User: How can a nanobody grip a largely helical surface where small nonpolar patches lie among polar and charged side chains? The target is large ribosomal subunit protein uL22.

Target sequence: MQAKAVARTVRIAPRKARLVMDLIRGKQVGEAVSILNLTPRAASPIIEKVLKSAIANAEHNYEMDANNLVISQAFVDEGPTLKRFRPRAMGRASQINKRTSHITIVVSEKKEG

Starting nanobody: QVQLVETGGGLVQPGGSLRLSCTASEFIFIIYNMNWVRQAPGKGLEWLSGIKYNGSETSYADSVKGRFTISRDNAKNTLYLQMNSLQPDDTAVYFCARAAILADRTSMEGLVYWGQGTQVTVSS

A model of the two together, with the target as the first chain:
């Protein structure tokens, strides 16, 4: 049995998000929170919030014990590129492209407690 | 089950100081925000202070700001409250409380698990 949380269209480039996600994949949730807290990257607090949401879902929806949770899946999908236009004189605009990510974290209970 | 055990209460004279401790067990302490709450005789519960799971942010009720200091030692699974300049109206049972995983630490909302409390009495 497992629980997940997803953050869609996060304004972090997928490669940068994956670097942080790779650090926590397979870890116990307490260890993962410690890793994220010590990792000084923009993605870290966002990924931590997704992880805490997955933990909350596990406890609320499936009555799982947070003490026994591991991160069984952690992956990043590329989201849409957000196109922004800044007004300029004479009705012209310039385009700014911002990459986004979809962040998924799945937690499962440890086997053979 | 979640266990929170407060210690360090006692009798103290006005102007005195006490340090309360709360030892946590049966849950992963380092992922939860923690709080101190008190209940004076015949009164309701009063939220006093909160601290973020990693210790990076603290907050205080106006009634104790400047006199009380919350801290935590995540290596020892222990929450602390240093209380200075105690006055008779600080007399109460003091509780350690754990917030729900997503709850804000600045209010009584989301405080789900509580210790049994420790008595603090301030009198001459």
């Amino acid at each position: 049995m497992q629980a997940k949380a997803v953050a869609r269209t996060v304004r972090i480039a997928p490669r940068k998000a994956r670097l942080v996600m790779d650090l926590i994949r397979g870890k116990q949730v307490g260890e993962a929170v410690s890793i994220l807290n010590l990792t000084p990257r923009a993605a870290s607090p966002i990924i931590e919030k997704v992880l805490k949401s997955a933990i909350a879902n596990a406890e609320h929806n499936y009555e799982m014990d947070a003490n026994n949770l591991v991160i069984s899946q952690a992956f990043v999908d590329e989201g849409p590129t957000l196109k922004r236009f800044r007004p300029r004189a004479m009705g012209r605009a310039s385009q700014i492209n911002k990459r986004t990510s979809h962040i998924t974290i799945v937690v499962s209970e440890k086997k053979e407690g | 089950q979640v266990q929170l055990v407060e210690t360090g209460g006692g009798l103290v004279q006005p102007g005195g100081s006490l340090r309360l401790s709360c030892t946590a067990s049966e849950f992963i302490f380092i992922i939860y925000n923690m709080n101190w709450v008190r209940q004076a005789p015949g009164k309701g519960l009063e939220w006093l202070s909160g601290i973020k799971y990693n210790g990076s942010e603290t907050s205080y009720a106006d009634s104790v700001k400047g006199r009380f200091t919350i801290s935590r030692d995540n290596a020892k699974n222990t929450l602390y409250l240093q209380m200075n300049s105690l006055q008779p109206d600080d007399t109460a049972v003091y509780f350690c409380a754990r917030a729900a995983i997503l709850a804000d630490r600045t209010s009584m909302e989301g405080l789900v698990y509580w210790g049994q409390g420790t008595q603090v009495t301030v009198s001459s």

Reply: It needs to pair nonpolar packing with well-placed hydrogen bonds. Every structure and every verdict on binding here comes from computation, not measurement. Numbering is sequential along each chain, with no antibody scheme. Substitutions are all in the binder, and each design is compared with the best so far, called the reference.

User: What happens on changing isoleucine 28 to tyrosine and isoleucine 30 to leucine, both in CDR1?

Reply: The design ranks worse than the start. Originally, Ile28 rests against target Gly30 and Asn67, with a backbone hydrogen bond to the latter, while Ile30 grazes target Gly30, Val33 and Ser34. The variant cannot be placed reliably, and neither substitution can be blamed alone.

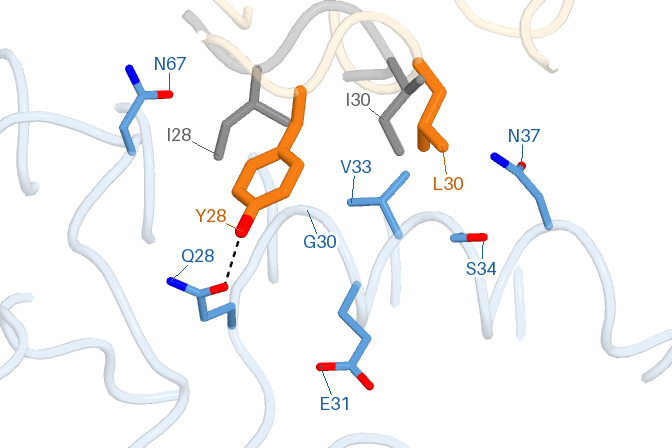
Isoleucine 28 to tyrosine and isoleucine 30 to leucine near target Gly30, Val33 and Asn67, with old side chains gray, new ones orange and target residues blue. In every panel, a dashed line is a polar contact in that particular model; only those that persist from model to model count as bonds in the text.

User: And phenylalanine 27 to arginine, in CDR1?

Reply: It ranks about level. Phe27 only brushes target Asn67, whereas Arg27 hydrogen-bonds to target Gln28 but approaches the target's similarly charged Lys110. Nearby, binder Glu26 and Ile28 gain packing while Ile28 and Ile31 lose backbone hydrogen bonds, so gains and losses may cancel.

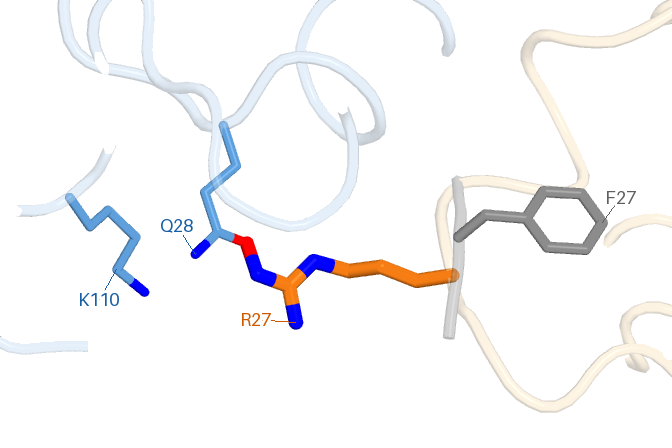
Phenylalanine 27 to arginine near target Gln28 and Lys110, with the old binder laid onto the new pose.

User: What about isoleucine 30 to histidine?

Reply: This comes out far ahead in the prediction and becomes the reference. Where isoleucine makes glancing contact, His30 sits against target Gly30 and hydrogen-bonds to its backbone and to target Ser34. The polar ring appears to satisfy groups that a hydrocarbon cannot.

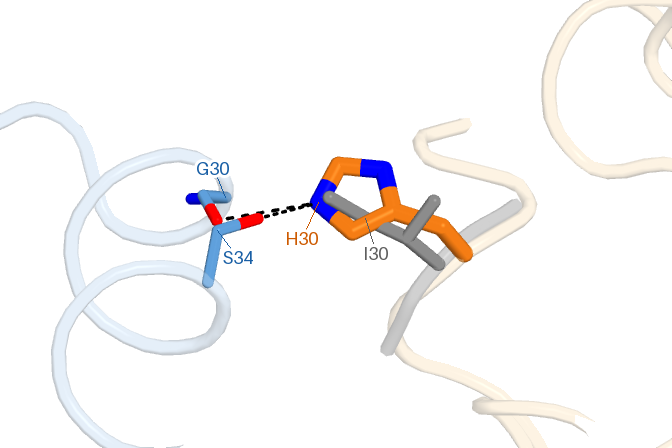
Isoleucine 30 to histidine beside target Gly30 and Ser34.

User: How does histidine 30 to leucine compare?

Reply: It is predicted to weaken binding greatly. Leu30 leans on target Val33 but gives up histidine's bonds to target Gly30 and Ser34, suggesting that nonpolar contact is a poor replacement here.

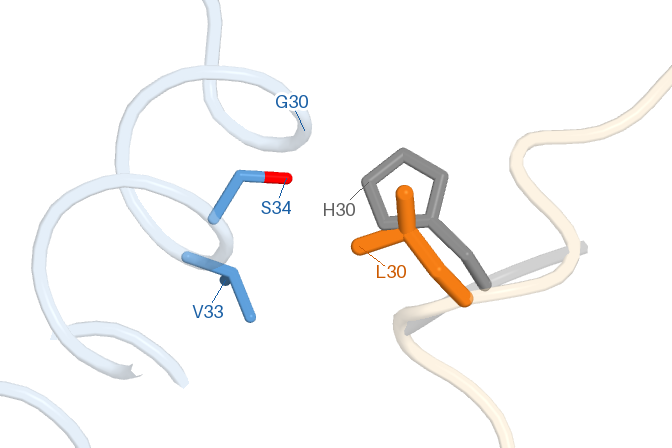
Histidine 30 to leucine beside target Gly30, Val33 and Ser34.

User: What does isoleucine 28 to leucine do?

Reply: The ranking hardly moves, and Ile28 stays. Leucine still lies against target Asn67, though without the backbone hydrogen bond, and trades target Gly30 for Ala66. An equally large nonpolar side chain seems to serve about as well.

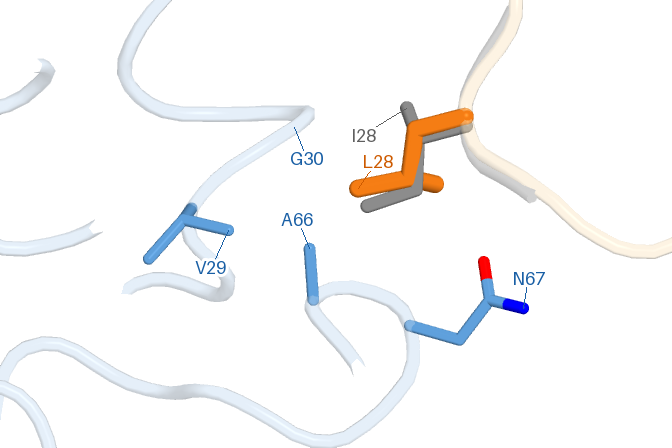
Isoleucine 28 to leucine among target Gly30, Ala66 and Asn67.

User: And glutamate 26 to threonine with isoleucine 31 to valine, in CDR1?

Reply: Together they rank far lower. In the reference, Glu26 has a backbone hydrogen bond to target Asn67, and Ile31 meets target Val33. Shortening Ile31 might loosen that nonpolar contact, but the variant's pose is uncertain and the two effects cannot be separated.

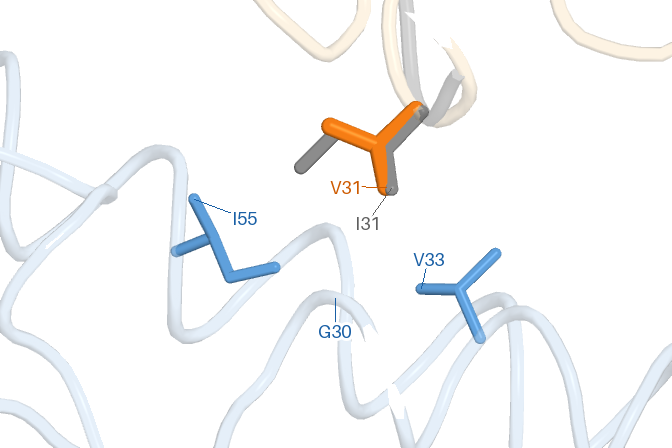
Isoleucine 31 to valine near target Gly30, Val33 and Ile55.

User: In CDR3, what about isoleucine 101 to tyrosine with leucine 102 to aspartate?

Reply: The pair falls far behind in the prediction. Ile101 covers target Lys52, Ile55 and Ala56, and Leu102 covers target Lys52, Ser53 and Ala56. No dependable pose emerges for the variant. A bulky ring could crowd this patch, or a carboxylate could be costly to bury.

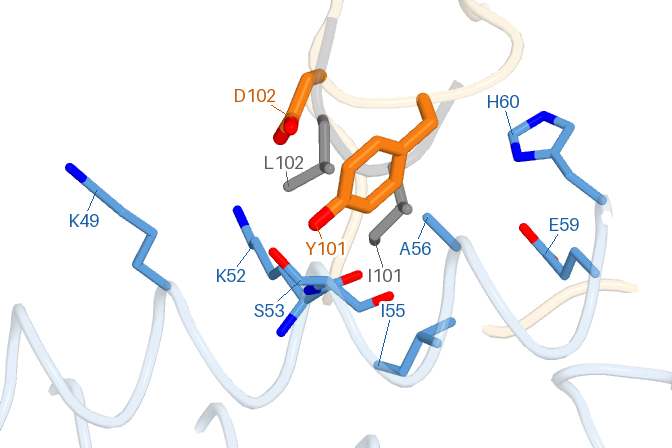
Isoleucine 101 to tyrosine and leucine 102 to aspartate near target Lys52, Ser53, Ile55 and Ala56.

User: Does alanine 100 to serine, in the same loop, matter?

Reply: Predicted binding is essentially unchanged, so alanine stays. Neither residue keeps up contact with the target, which offers the added hydroxyl no evident partner.

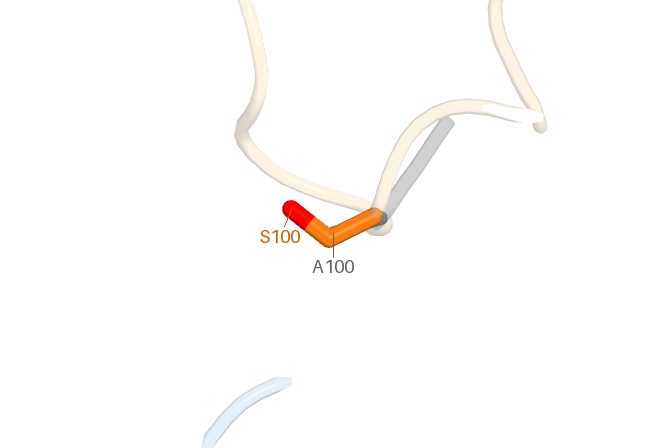
Alanine 100 to serine, with no target residue close enough to draw.

User: And arginine 105 to phenylalanine, also in CDR3?

Reply: This design ranks better, and Phe105 joins His30 in the reference. An aromatic ring replaces a positive charge, but neither side chain touches the target consistently, so the contacts do not explain the gain.

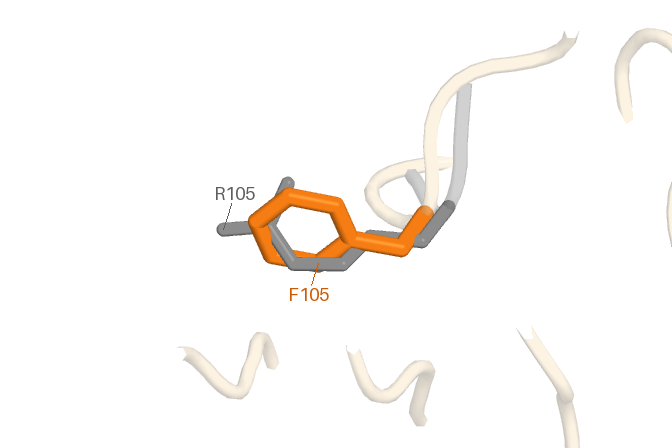
Arginine 105 to phenylalanine, with no target residue near enough to show.

User: What follows from isoleucine 28 to alanine?

Reply: Binding is predicted to weaken sharply. Ala28 retains the backbone hydrogen bond to target Asn67 but loses isoleucine's packing against target Gly30 and Asn67. That points to the side chain's bulk as an important contribution.

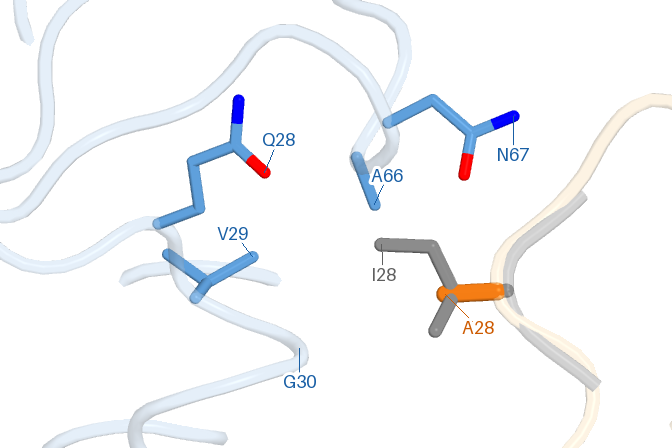
Isoleucine 28 to alanine near target Gly30, Ala66 and Asn67.

User: With Phe105 present, how does isoleucine 28 to leucine fare?

Reply: It comes out roughly even, leaving the reference as it is. Packing again shifts from target Gly30 to Ala66, and the backbone bond to target Asn67 disappears, while binder Ile31 gains one to target Lys52.

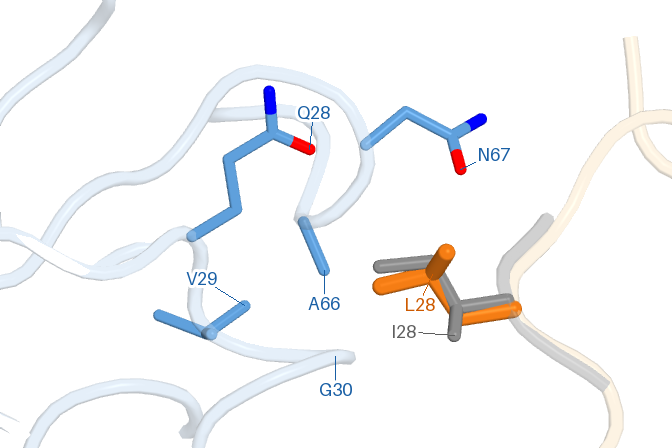
Isoleucine 28 to leucine beside target Gly30, Ala66 and Asn67.

User: What about tyrosine 32 to aspartate, in CDR1, with isoleucine 101 to alanine?

Reply: That design ranks far worse. The reference's Tyr32 hydrogen-bonds to target Glu59, and its Ile101 lies across target Lys52, Ile55 and Ala56. Aspartate might repel the glutamate and alanine might leave a gap, but without a trustworthy pose both remain conjecture.

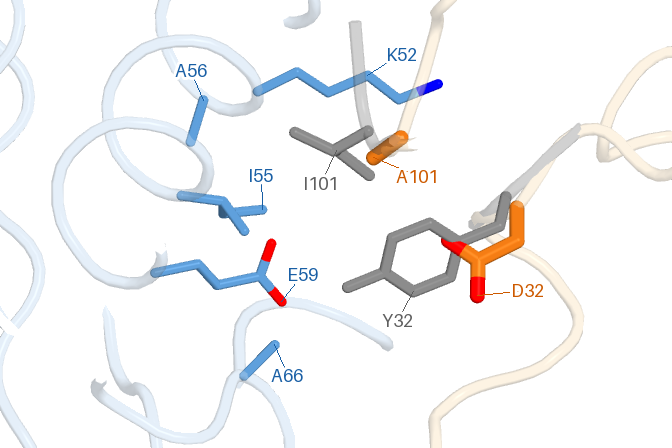
Tyrosine 32 to aspartate and isoleucine 101 to alanine near target Lys52, Ala56 and Glu59, with the variant laid onto the earlier design's pose.

User: And isoleucine 28 to leucine together with glutamate 109 to serine?

Reply: The result is a near tie, and neither is kept. Leu28 settles against target Ala66 and Asn67 in place of Gly30 and Asn67. Binder position 109, in CDR3, has no lasting target contact with either side chain.

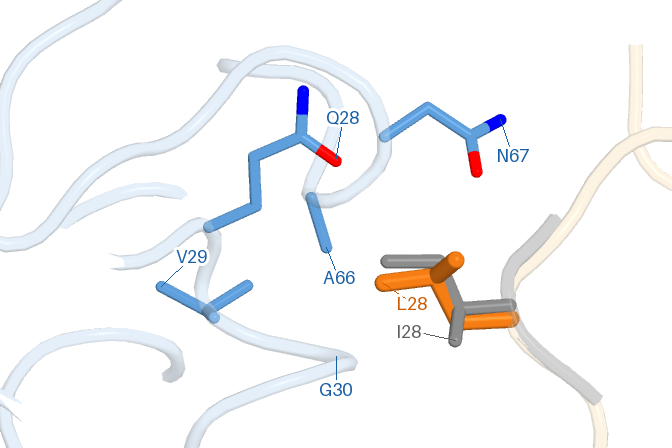
Isoleucine 28 to leucine near target Gly30, Ala66 and Asn67.

User: How does tyrosine 32 to methionine do?

Reply: It ranks much lower. Methionine lacks both the aromatic ring and the hydroxyl that can donate a hydrogen bond to target Glu59. Losing that bond is a plausible cause, although the variant's placement is unresolved.

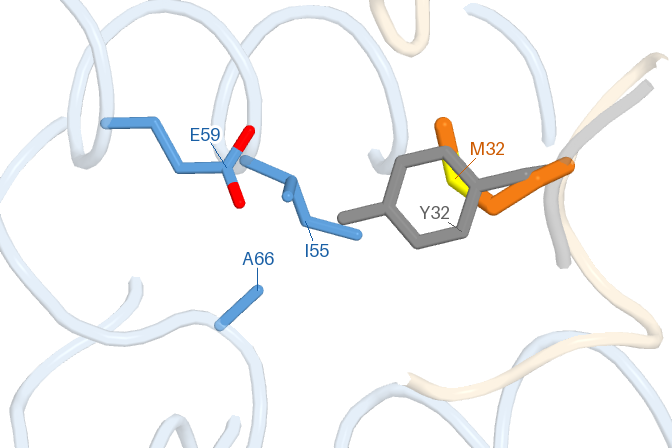
Tyrosine 32 to methionine near target Ile55, Glu59 and Ala66.

User: What about isoleucine 28 to valine?

Reply: Valine comes out behind in the prediction. It keeps the backbone bond and packing at target Asn67, and touches target Ala66 instead of Gly30. Being a carbon smaller, it probably fills the space less well, which fits leucine's tie and alanine's larger loss.

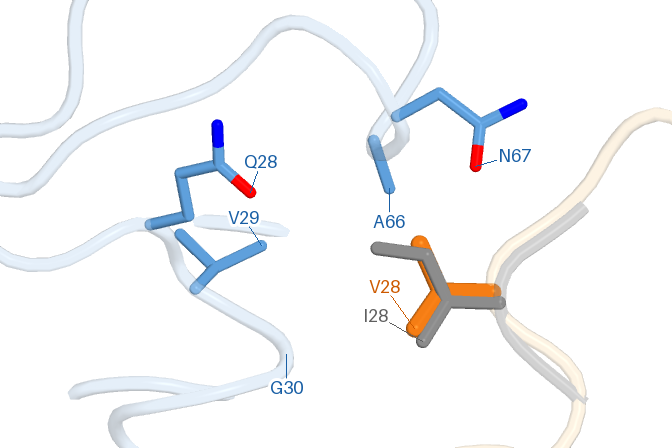
Isoleucine 28 to valine among target Gly30, Ala66 and Asn67.

User: And glutamate 26 to glycine with phenylalanine 27 to arginine?

Reply: The combination is predicted to strengthen binding and becomes the reference. The backbone bond to target Asn67 passes from Glu26 to Arg27, leaving Gly26 in faint contact. Arg27 also bonds to target Gln28, though it sits near the target's positive Lys110.

Binder Ile28 shifts from target Gly30 to Ala66 and loses its backbone bond, binder Tyr32 gains packing against target Glu59, and Tyr53 in CDR2 leaves target Val33. Arginine alone is neutral in the starting design, so glycine's flexibility may help the loop settle, but no design isolates its role.

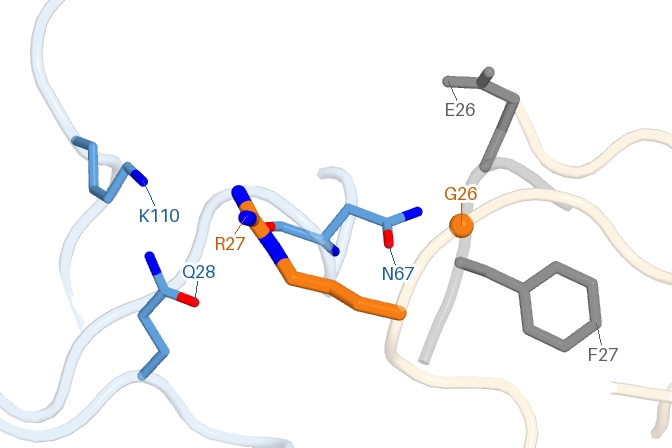
Glutamate 26 to glycine and phenylalanine 27 to arginine near target Gln28, Asn67 and Lys110, with the old binder laid onto the new pose.

User: Which design ranks highest overall?

Reply: The one carrying Gly26, Arg27, His30 and Phe105. It ranks far better than the start, and its interface is predicted with confidence.

Its sequence: QVQLVETGGGLVQPGGSLRLSCTASGRIFHIYNMNWVRQAPGKGLEWLSGIKYNGSETSYADSVKGRFTISRDNAKNTLYLQMNSLQPDDTAVYFCARAAILADFTSMEGLVYWGQGTQVTVSS

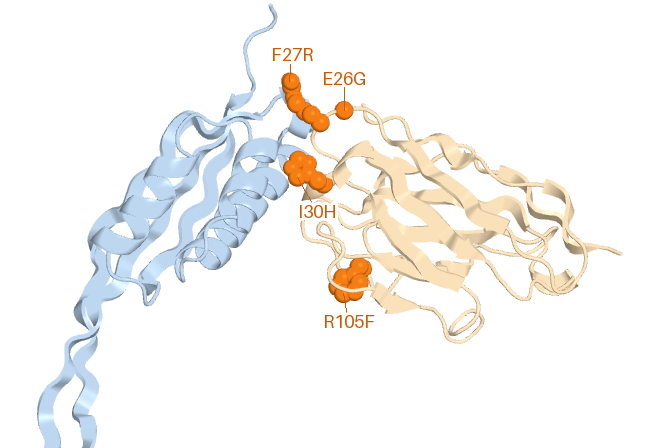
The whole final complex, with the target pale blue, the binder pale orange and side chains that differ from the start as orange spheres.

User: So what does this target want from a binder?

Reply: The predictions favor hydrogen-bonding rings beside aliphatic packing. In CDR1, that means histidine at 30 facing target Gly30 and Ser34, tyrosine at 32 facing target Glu59, and isoleucine or leucine at 28 against target Asn67. They also favor Gly26 with Arg27 as a pair, and Phe105 for reasons the contacts leave open.

In the best model, binder Ile31 meets target Val33, while binder Ile101 and Leu102 cover the helix around target Lys52 and Ala56. Keeping these large and aliphatic looks prudent, though they are varied only in paired substitutions. Binder Tyr53 hydrogen-bonds to target Asn37 and Glu48, but its importance is untested.

The predictions argue against aliphatic residues at binder position 30, smaller side chains at 28, replacing Tyr32, and combining a bulky ring at 101 with a negative charge at 102.